Case Notes on a Three-Helix Minibinder for Bifidobacterial CTP Synthase

A single glutamate is the only acidic residue in the surface patch considered here. Around it lie a phenylalanine, a tyrosine, two prolines and several glycines, so the site offers one negative charge amid rings, flat faces and exposed backbone. The target is CTP synthase from Bifidobacterium, possibly one domain of it; the enzyme makes the nucleotide CTP. The binder is a 70-residue helical minibinder. All structures and binding effects described here were calculated; none was measured.

Target sequence: MSENGGESLARAVMIEAGFEVPQLQRVFVDPRNPREWYRVDFVWAFPGGYTVVAEYDGMAKYVNPTMTGRRTIQAVVNQQSERERKLYAWGVSKIVRIGYDDVVRRQPLIDKLDDAGIPRGV
Starting binder sequence: QLFEDLEDLTEEDIEEIARKNKRARRYAAGFRWLKREARKAEEAGDEERLEKLRARFRKMREEYLALLAQ

A model of the two together, with the target as the first chain:
């Protein structure tokens, strides 16, 4: 499943389950270096500073070759860990990773968002 | 009268807030997070973080009370 397709299906699950509508494609910026930033798929920002980010698993994409054409599983894991460390440093409270199974099976995504405390109607 | 300090906030208080309406439910999410973080900071002995959480709580409580007065 493409990343755009997975993101779209994740949003559909959120809507159908009645979750509060997230902000889409929000940019988080390093307050000390505004040239450093990340764009994330979904954000809920609650009173008191509780900020939840959800992203469709970017690690499901295979990393494109660098100029050397070499990449390891450890390097990919390290890059994701650094991304998340920076997002936490920039004000994110919780990061929800959305995988292929979460979107296809639906209920696992619902469970993850419930666990994060995202309000929903019904 | 509503709770004055973060240490006085209970799960029952949070659940009552969550049942009021959609806007209050958003505050309930924030209050629940603050309570959870305060417990973690206390267990870690992180007094600096605990004081920051108390400051966030006081501001948030003020905003929530203002919402109720409307």
């Amino acid at each position: 499943m493409s990343e755009n397709g997975g993101e779209s299906l994740a949003r559909a699950v959120m809507i159908e389950a009645g979750f509060e509508v997230p902000q889409l494609q929000r940019v988080f910026v390093d307050p000390r270096n505004p040239r450093e930033w990340y764009r994330v798929d979904f954000v809920w920002a609650f009173p008191g500073g509780y900020t939840v980010v959800a992203e469709y698993d970017g690690m499901a994409k295979y990393v494109n070759p660098t100029m050397t054409g070499r990449r390891t599983i450890q390097a990919v894991v390290n890059q994701q860990s650094e991304r998340e460390r920076k997002l936490y440093a920039w004000g994110v409270s919780k990061i929800v990773r959305i995988g292929y199974d979460d979107v296809v099976r639906r209920q696992p995504l619902i469970d993850k968002l419930d666990d994060a405390g995202i309000p929903r109607g019904v | 009268q509503l709770f004055e300090d973060l240490e006085d906030l209970t799960e029952e208080d949070i659940e009552e807030i969550a049942r009021k309406n959609k806007r209050a439910r958003r505050y309930a999410a924030g209050f629940r997070w603050l309570k959870r973080e305060a417990r973690k900071a206390e267990e870690a002995g992180d007094e600096e973080r605990l004081e920051k959480l108390r400051a966030r709580f006081r501001k948030m409580r003020e905003e929530y009370l203002a919402l109720l007065a409307q």

In the starting model, the binder's second helix supplied most of the contacts. Its Arg26 paired with target Glu20, its Tyr27 lay on target Pro47, and its Trp33 sat against target Tyr50 and Ser93. The third helix added Met60, which rested on target Pro47 and Gly48. This design was the first reference.

The first candidate carried the mutation Leu6Ile, in a loop of the binder where the leucine had no lasting contact with the target. Predicted affinity was essentially unchanged, and the reference stayed as it was. The isoleucine also stood clear of the target, which fits the neutral result.

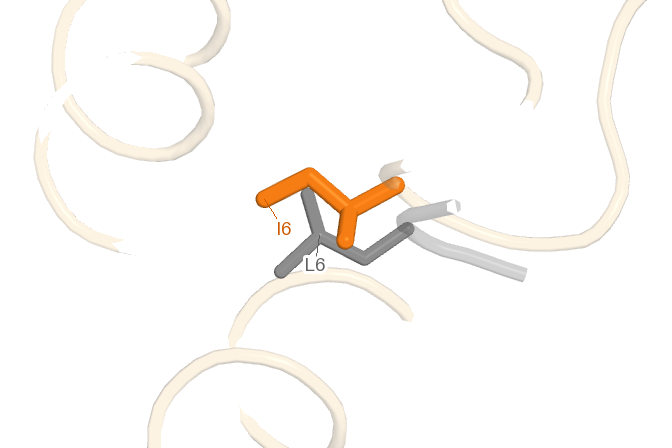
Leu6Ile, with the old side chain in gray and the new one in orange; target residues are colored blue in these views, but none is close enough to be drawn. Here and below, any dashes link polar atoms that lie close in one sampled model; the discussion ignores those that don't recur across predictions.

The next candidate carried Met60Ile, on helix 3, where the methionine touched target Pro47 and Gly48. The mutation was predicted to improve binding, and Ile60 entered the reference. It met the same two target residues, so the contacts do not explain the gain.

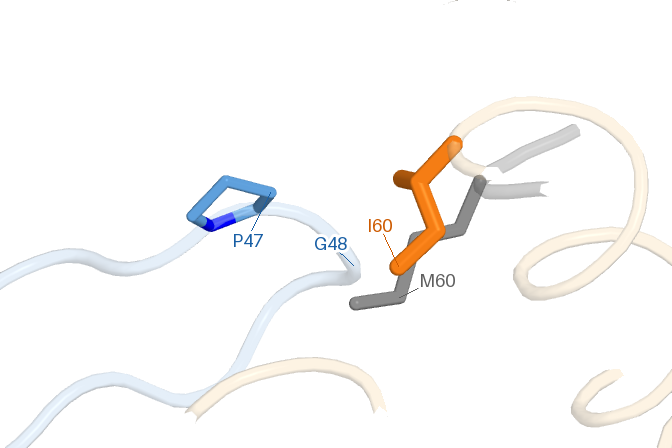
Met60Ile beside target Pro47 and Gly48.

Arg26Lys came next, on helix 2. The arginine formed a salt bridge with target Glu20, lay against Phe46 and Pro47, and hydrogen-bonded to the backbone of Ala45. Predicted affinity fell, and the reference was kept. Lysine held the salt bridge but lost the other contacts, which suggests that positive charge alone does not replace arginine here.

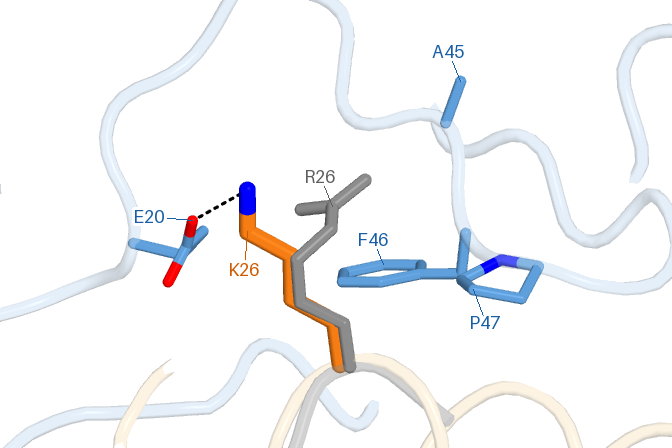
Arg26Lys near target Glu20, Ala45, Phe46 and Pro47.

Another candidate combined Arg25Ile, Arg26Ala and Arg56Lys. In the reference, Arg25 lay on target Pro119, Arg26 held its Glu20 and Ala45 network, and Arg56 hydrogen-bonded to the backbone of Gly48. Predicted affinity was much lower, so the reference stood. Ile25 still met Pro119, but Ala26 kept only Pro47 and Lys56 only grazed Gly48. Losing the charge opposite Glu20 probably contributed, though the three effects cannot be separated.

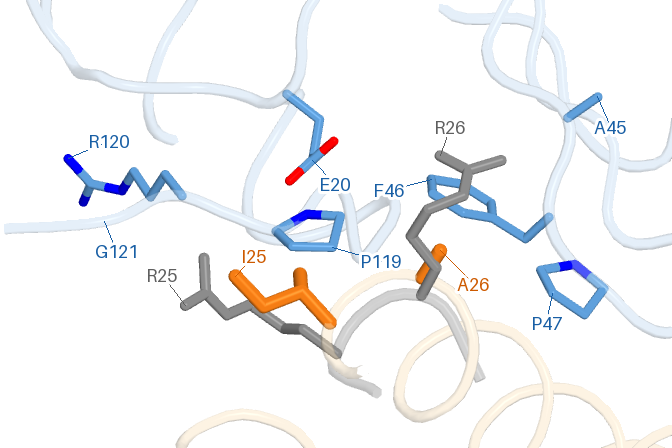
Arg26Ala and Arg25Ile, with target Glu20, Phe46, Pro47 and Pro119 among the residues drawn.

Arg56Pro was then tried alone, removing the helix 3 side chain that hydrogen-bonded to the backbone of target Gly48. The change was computed to be unfavorable, and the reference was retained. Pro56 made only slight contact with Gly48. Proline's side chain cannot form hydrogen bonds, which likely accounts for at least part of the loss.

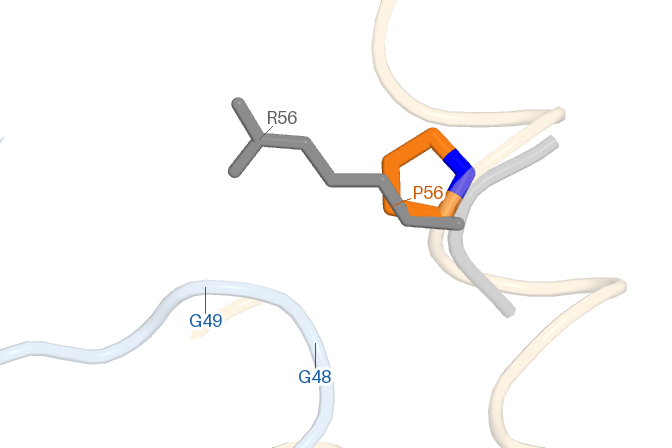
Arg56Pro beside target Gly48 and Gly49.

The following candidate joined Arg25Pro, Arg26Asn and Ile60Lys. These replaced the side chain on target Pro119, the partner of Glu20, and the isoleucine on Pro47 and Gly48. The set was predicted to be severely harmful, and the reference did not change. The model gave no dependable placement for the new side chains, so their contacts cannot be read and no one mutation can be blamed.

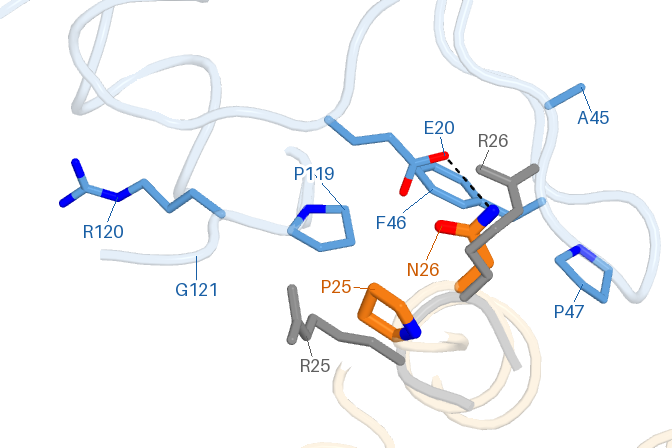
Arg26Asn and Arg25Pro, with target Glu20, Phe46, Pro47 and Pro119 among the residues drawn.

Three helix 2 mutations came together next: Arg25Trp, Gly30Glu and Trp33Phe. Arg25 lay on target Pro119, Gly30 made slight contact with Phe46 and Pro47, and Trp33 covered Gly49, Tyr50 and Ser93. Predicted affinity dropped sharply, leaving the reference in place. Again the binding pose was too uncertain to interpret. Phenylalanine is smaller than tryptophan, but its share of the loss is unknown.

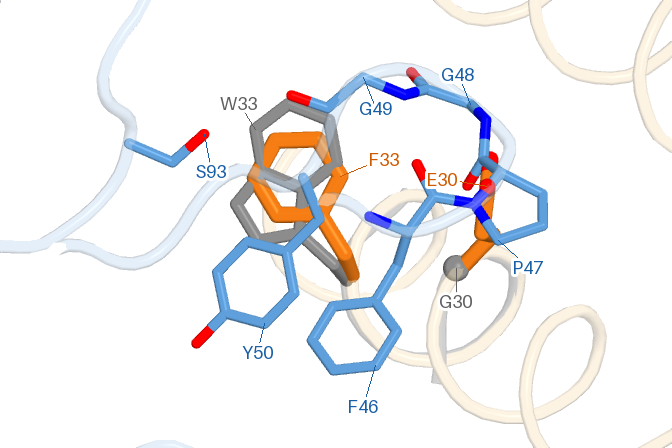
Trp33Phe and Gly30Glu, laid onto the earlier design's pose, near target Phe46, Pro47, Gly49, Tyr50 and Ser93.

Ala24Tyr, Ala29Gly and Trp33Tyr formed another candidate. Ala24 had no lasting target contact, Ala29 met Phe46, and Trp33 covered Gly49, Tyr50 and Ser93. Binding was predicted to be greatly impaired, and the reference remained. With no trustworthy pose, the contacts cannot say which of the three was responsible.

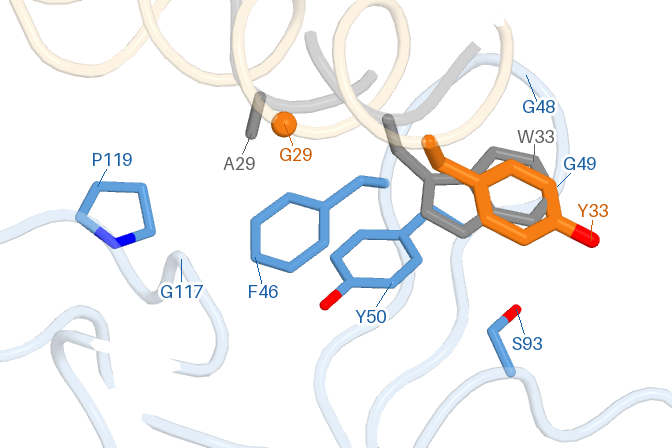
Trp33Tyr and Ala29Gly, with target Phe46, Gly49, Tyr50, Ser93 and Pro119 among the residues drawn.

Tyr27Ala tested a single position on helix 2, where the tyrosine lay on target Pro47. Alone, it brought a large fall in predicted affinity, and the reference was kept. Ala27 scarcely reached Pro47. Elsewhere, Trp33 lost Gly49 and Arg56 lost its hydrogen bond to the Gly48 backbone. The likely reason is the loss of the broad aromatic ring.

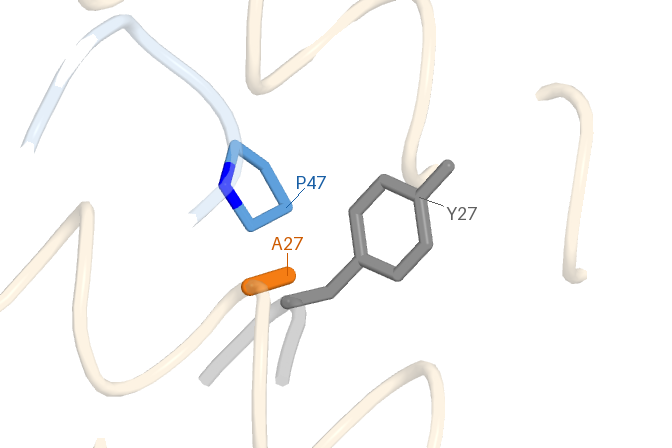
Tyr27Ala beside target Pro47.

A further candidate contained Arg26Phe, Arg56Glu and Ile60Ala, altering the Glu20 partner, the hydrogen bond to the Gly48 backbone, and the contact with Pro47 and Gly48. Predicted affinity was lower, so the reference held. Phe26 still covered Glu20, Phe46 and Pro47, Glu56 lay on Gly48, and Ala60 met only Pro47. Phenylalanine cannot pair with Glu20's charge, a plausible but unisolated cause.

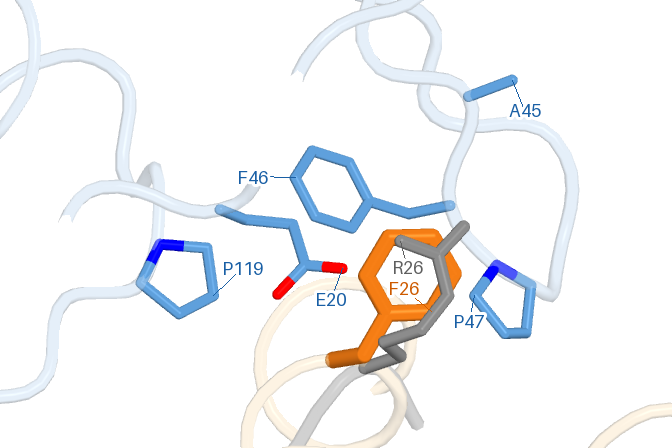
Arg26Phe near target Glu20, Ala45, Phe46, Pro47 and Pro119.

Arg25Glu then reversed the charge of the side chain resting on target Pro119. It was predicted to be harmful, and the reference was unchanged. Glu25 still lay on Pro119, so that contact alone does not account for the loss. A negative charge in the neighborhood of Glu20 may be unwelcome.

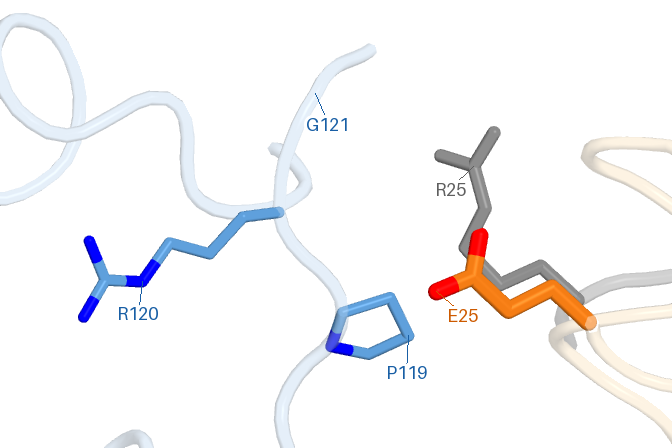
Arg25Glu beside target Pro119, Arg120 and Gly121.

Tyr27Val, Arg56Asn and Ile60Met were combined next. Tyr27 lay on target Pro47, Arg56 hydrogen-bonded to the Gly48 backbone, and Ile60 met Pro47 and Gly48. Predicted affinity was far below the reference, which stayed. Val27 and Met60 kept their partners, but Asn56 only brushed Gly48 and Trp33 lost Gly49. Valine has no aromatic ring, a possible factor that this mixture cannot isolate.

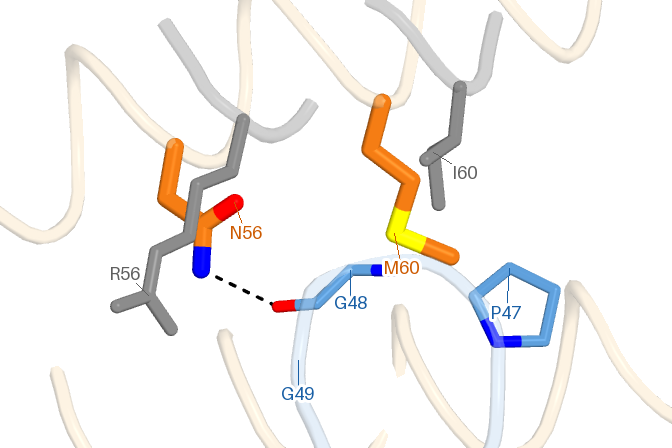
Ile60Met and Arg56Asn near target Pro47, Gly48 and Gly49.

Lys52Glu and Ile60Ala followed, both on helix 3. Lys52 had no lasting target contact, while Ile60 lay on target Pro47 and Gly48. Together they were computed to be favorable, and both were carried into the reference. Ala60 kept Pro47 alone, while Arg56 gained contact with Gly48. The smaller alanine may have left room for that arginine, though Lys52Glu could also have contributed.

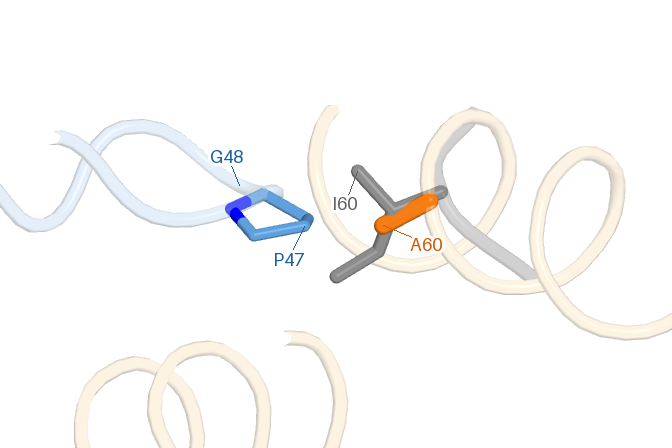
Ile60Ala beside target Pro47 and Gly48.

Ala38Tyr, near the end of helix 2, replaced a residue with no steady target contact. Predicted affinity barely moved, and the reference was not altered. The tyrosine found no lasting partner on the target either, consistent with a position outside the interface.

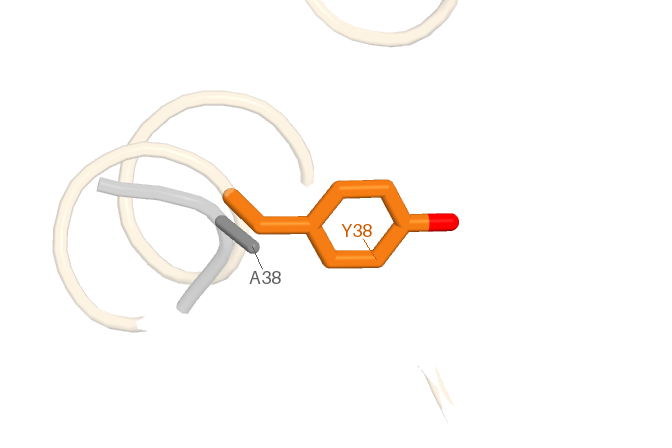
Ala38Tyr, with no target residue close enough to be drawn.

Arg26Gly, Gly30Ser and Arg36Glu made up the next candidate. Arg26 had its full Glu20, Phe46, Pro47 and Ala45 network, Gly30 lightly touched Phe46, Pro47 and Tyr50, and Arg36 had no steady contact. The set was predicted to be strongly harmful, and the reference stood. Ser30 gained hydrogen bonds to the backbone of Pro47 and Tyr50 and contact with Gly48. However, Gly26 made only slight contact, Trp33 lost Gly49, and Arg56 lost both its contacts with Gly48. The missing charge opposite Glu20 probably mattered, but was not tested separately.

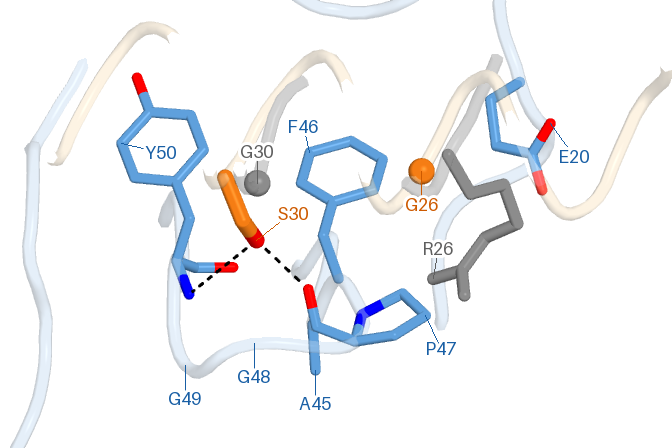
Arg26Gly and Gly30Ser, with target Glu20, Phe46, Pro47, Gly48 and Tyr50 among the residues drawn.

Arg36Ser changed that outlying helix 2 position by itself; the arginine had no steady target contact. The mutation was predicted to be harmless, giving no reason to replace the reference. Serine made no lasting contact, in keeping with the small effect.

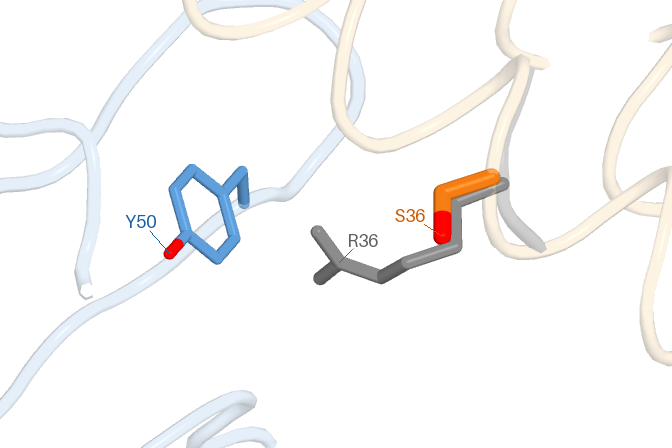
Arg36Ser, with target Tyr50 drawn.

Next came Arg23Glu, Ala29Val and Leu68Ala. Only Ala29 had a steady target contact, with Phe46. Predicted affinity rose, and all three mutations joined the reference. Val29 met Phe46, Tyr50 and Pro119, while the other two new residues made no lasting contact. Valine's larger nonpolar surface is a reasonable explanation, but the other changes were not ruled out.

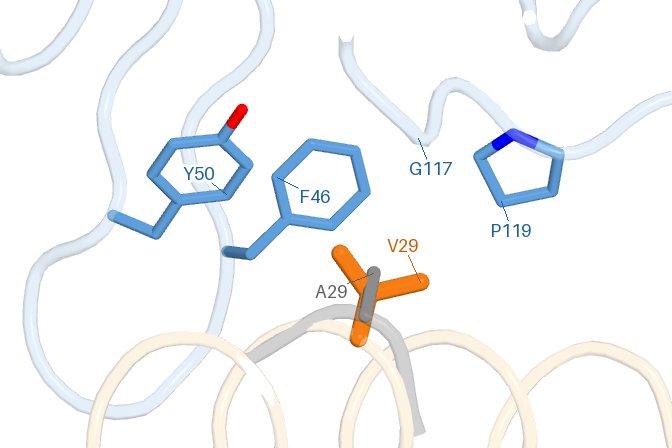
Ala29Val near target Phe46, Tyr50, Gly117 and Pro119.

The last candidate combined Arg26Ile, Arg56His and Ala60Val. Arg26 held its Glu20 network, Arg56 met Gly48 and hydrogen-bonded to its backbone, and Ala60 lay on Pro47. Binding was predicted to be impaired, so the reference survived. Ile26 kept Glu20, Phe46 and Pro47, Val60 kept Pro47, and Arg25 gained a salt bridge with Glu20. His56 only grazed Gly48, and Trp33 exchanged Ser93 for Gly48. Isoleucine's lack of charge may have counted against it, but the three changes remain entangled.

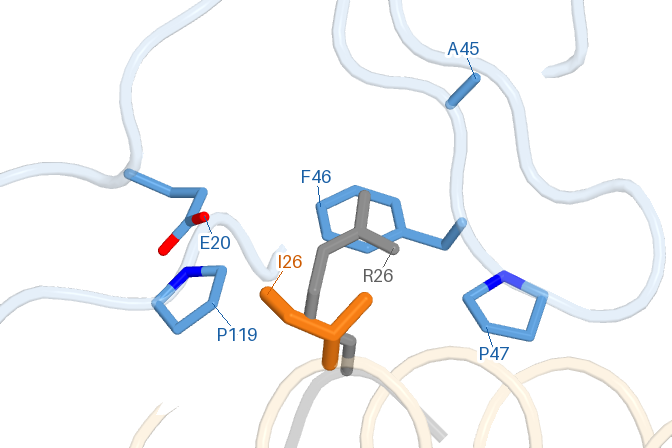
Arg26Ile near target Glu20, Ala45, Phe46, Pro47 and Pro119.

The best design overall was therefore the reference carrying Arg23Glu, Ala29Val, Lys52Glu, Met60Ala and Leu68Ala relative to the start. Its predicted affinity was much higher than the starting design's.

Final binder sequence: QLFEDLEDLTEEDIEEIARKNKEARRYAVGFRWLKREARKAEEAGDEERLEELRARFRKAREEYLALAAQ

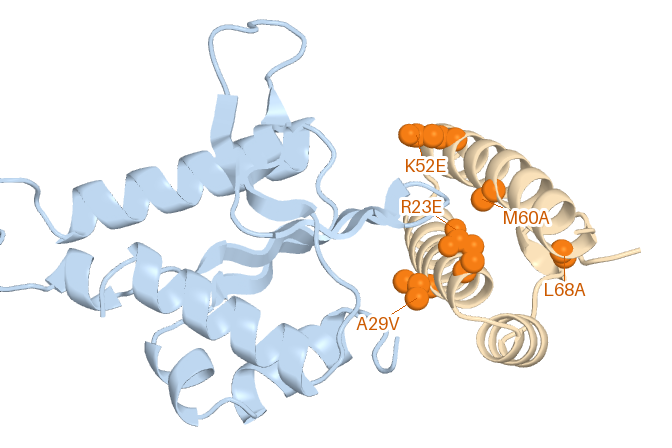
The whole final complex, with the target in pale blue, the binder in pale orange, and the side chains that differ from the start as orange spheres.

For this target, the predictions favor a binder helix that presents arginine at position 26 to Glu20, Phe46, Pro47 and the Ala45 backbone. Lysine alone was predicted to be worse, and every candidate with an uncharged residue there also fell, though always alongside other changes. Arginine is also favored at 25, beside Pro119; glutamate alone was predicted to be harmful. At 27, an aromatic side chain suits Pro47, and cutting it back to alanine was very costly in the model. Tryptophan at 33 covers Gly49, Tyr50 and Ser93; smaller aromatics appeared only in losing combinations, so their own effect is uncertain.

At 29, a modest nonpolar residue such as valine looks suitable for Phe46, Tyr50 and Pro119, although its benefit was not isolated. On the third helix, arginine at 56 is favored for reaching the Gly48 backbone, and proline there should be avoided. Position 60 seems to want a small or compact nonpolar side chain against Pro47: isoleucine improved on methionine by itself, while alanine's further gain came with Lys52Glu. Positions 6, 36 and 38 tolerated the single changes tried, and so offer little leverage on predicted binding.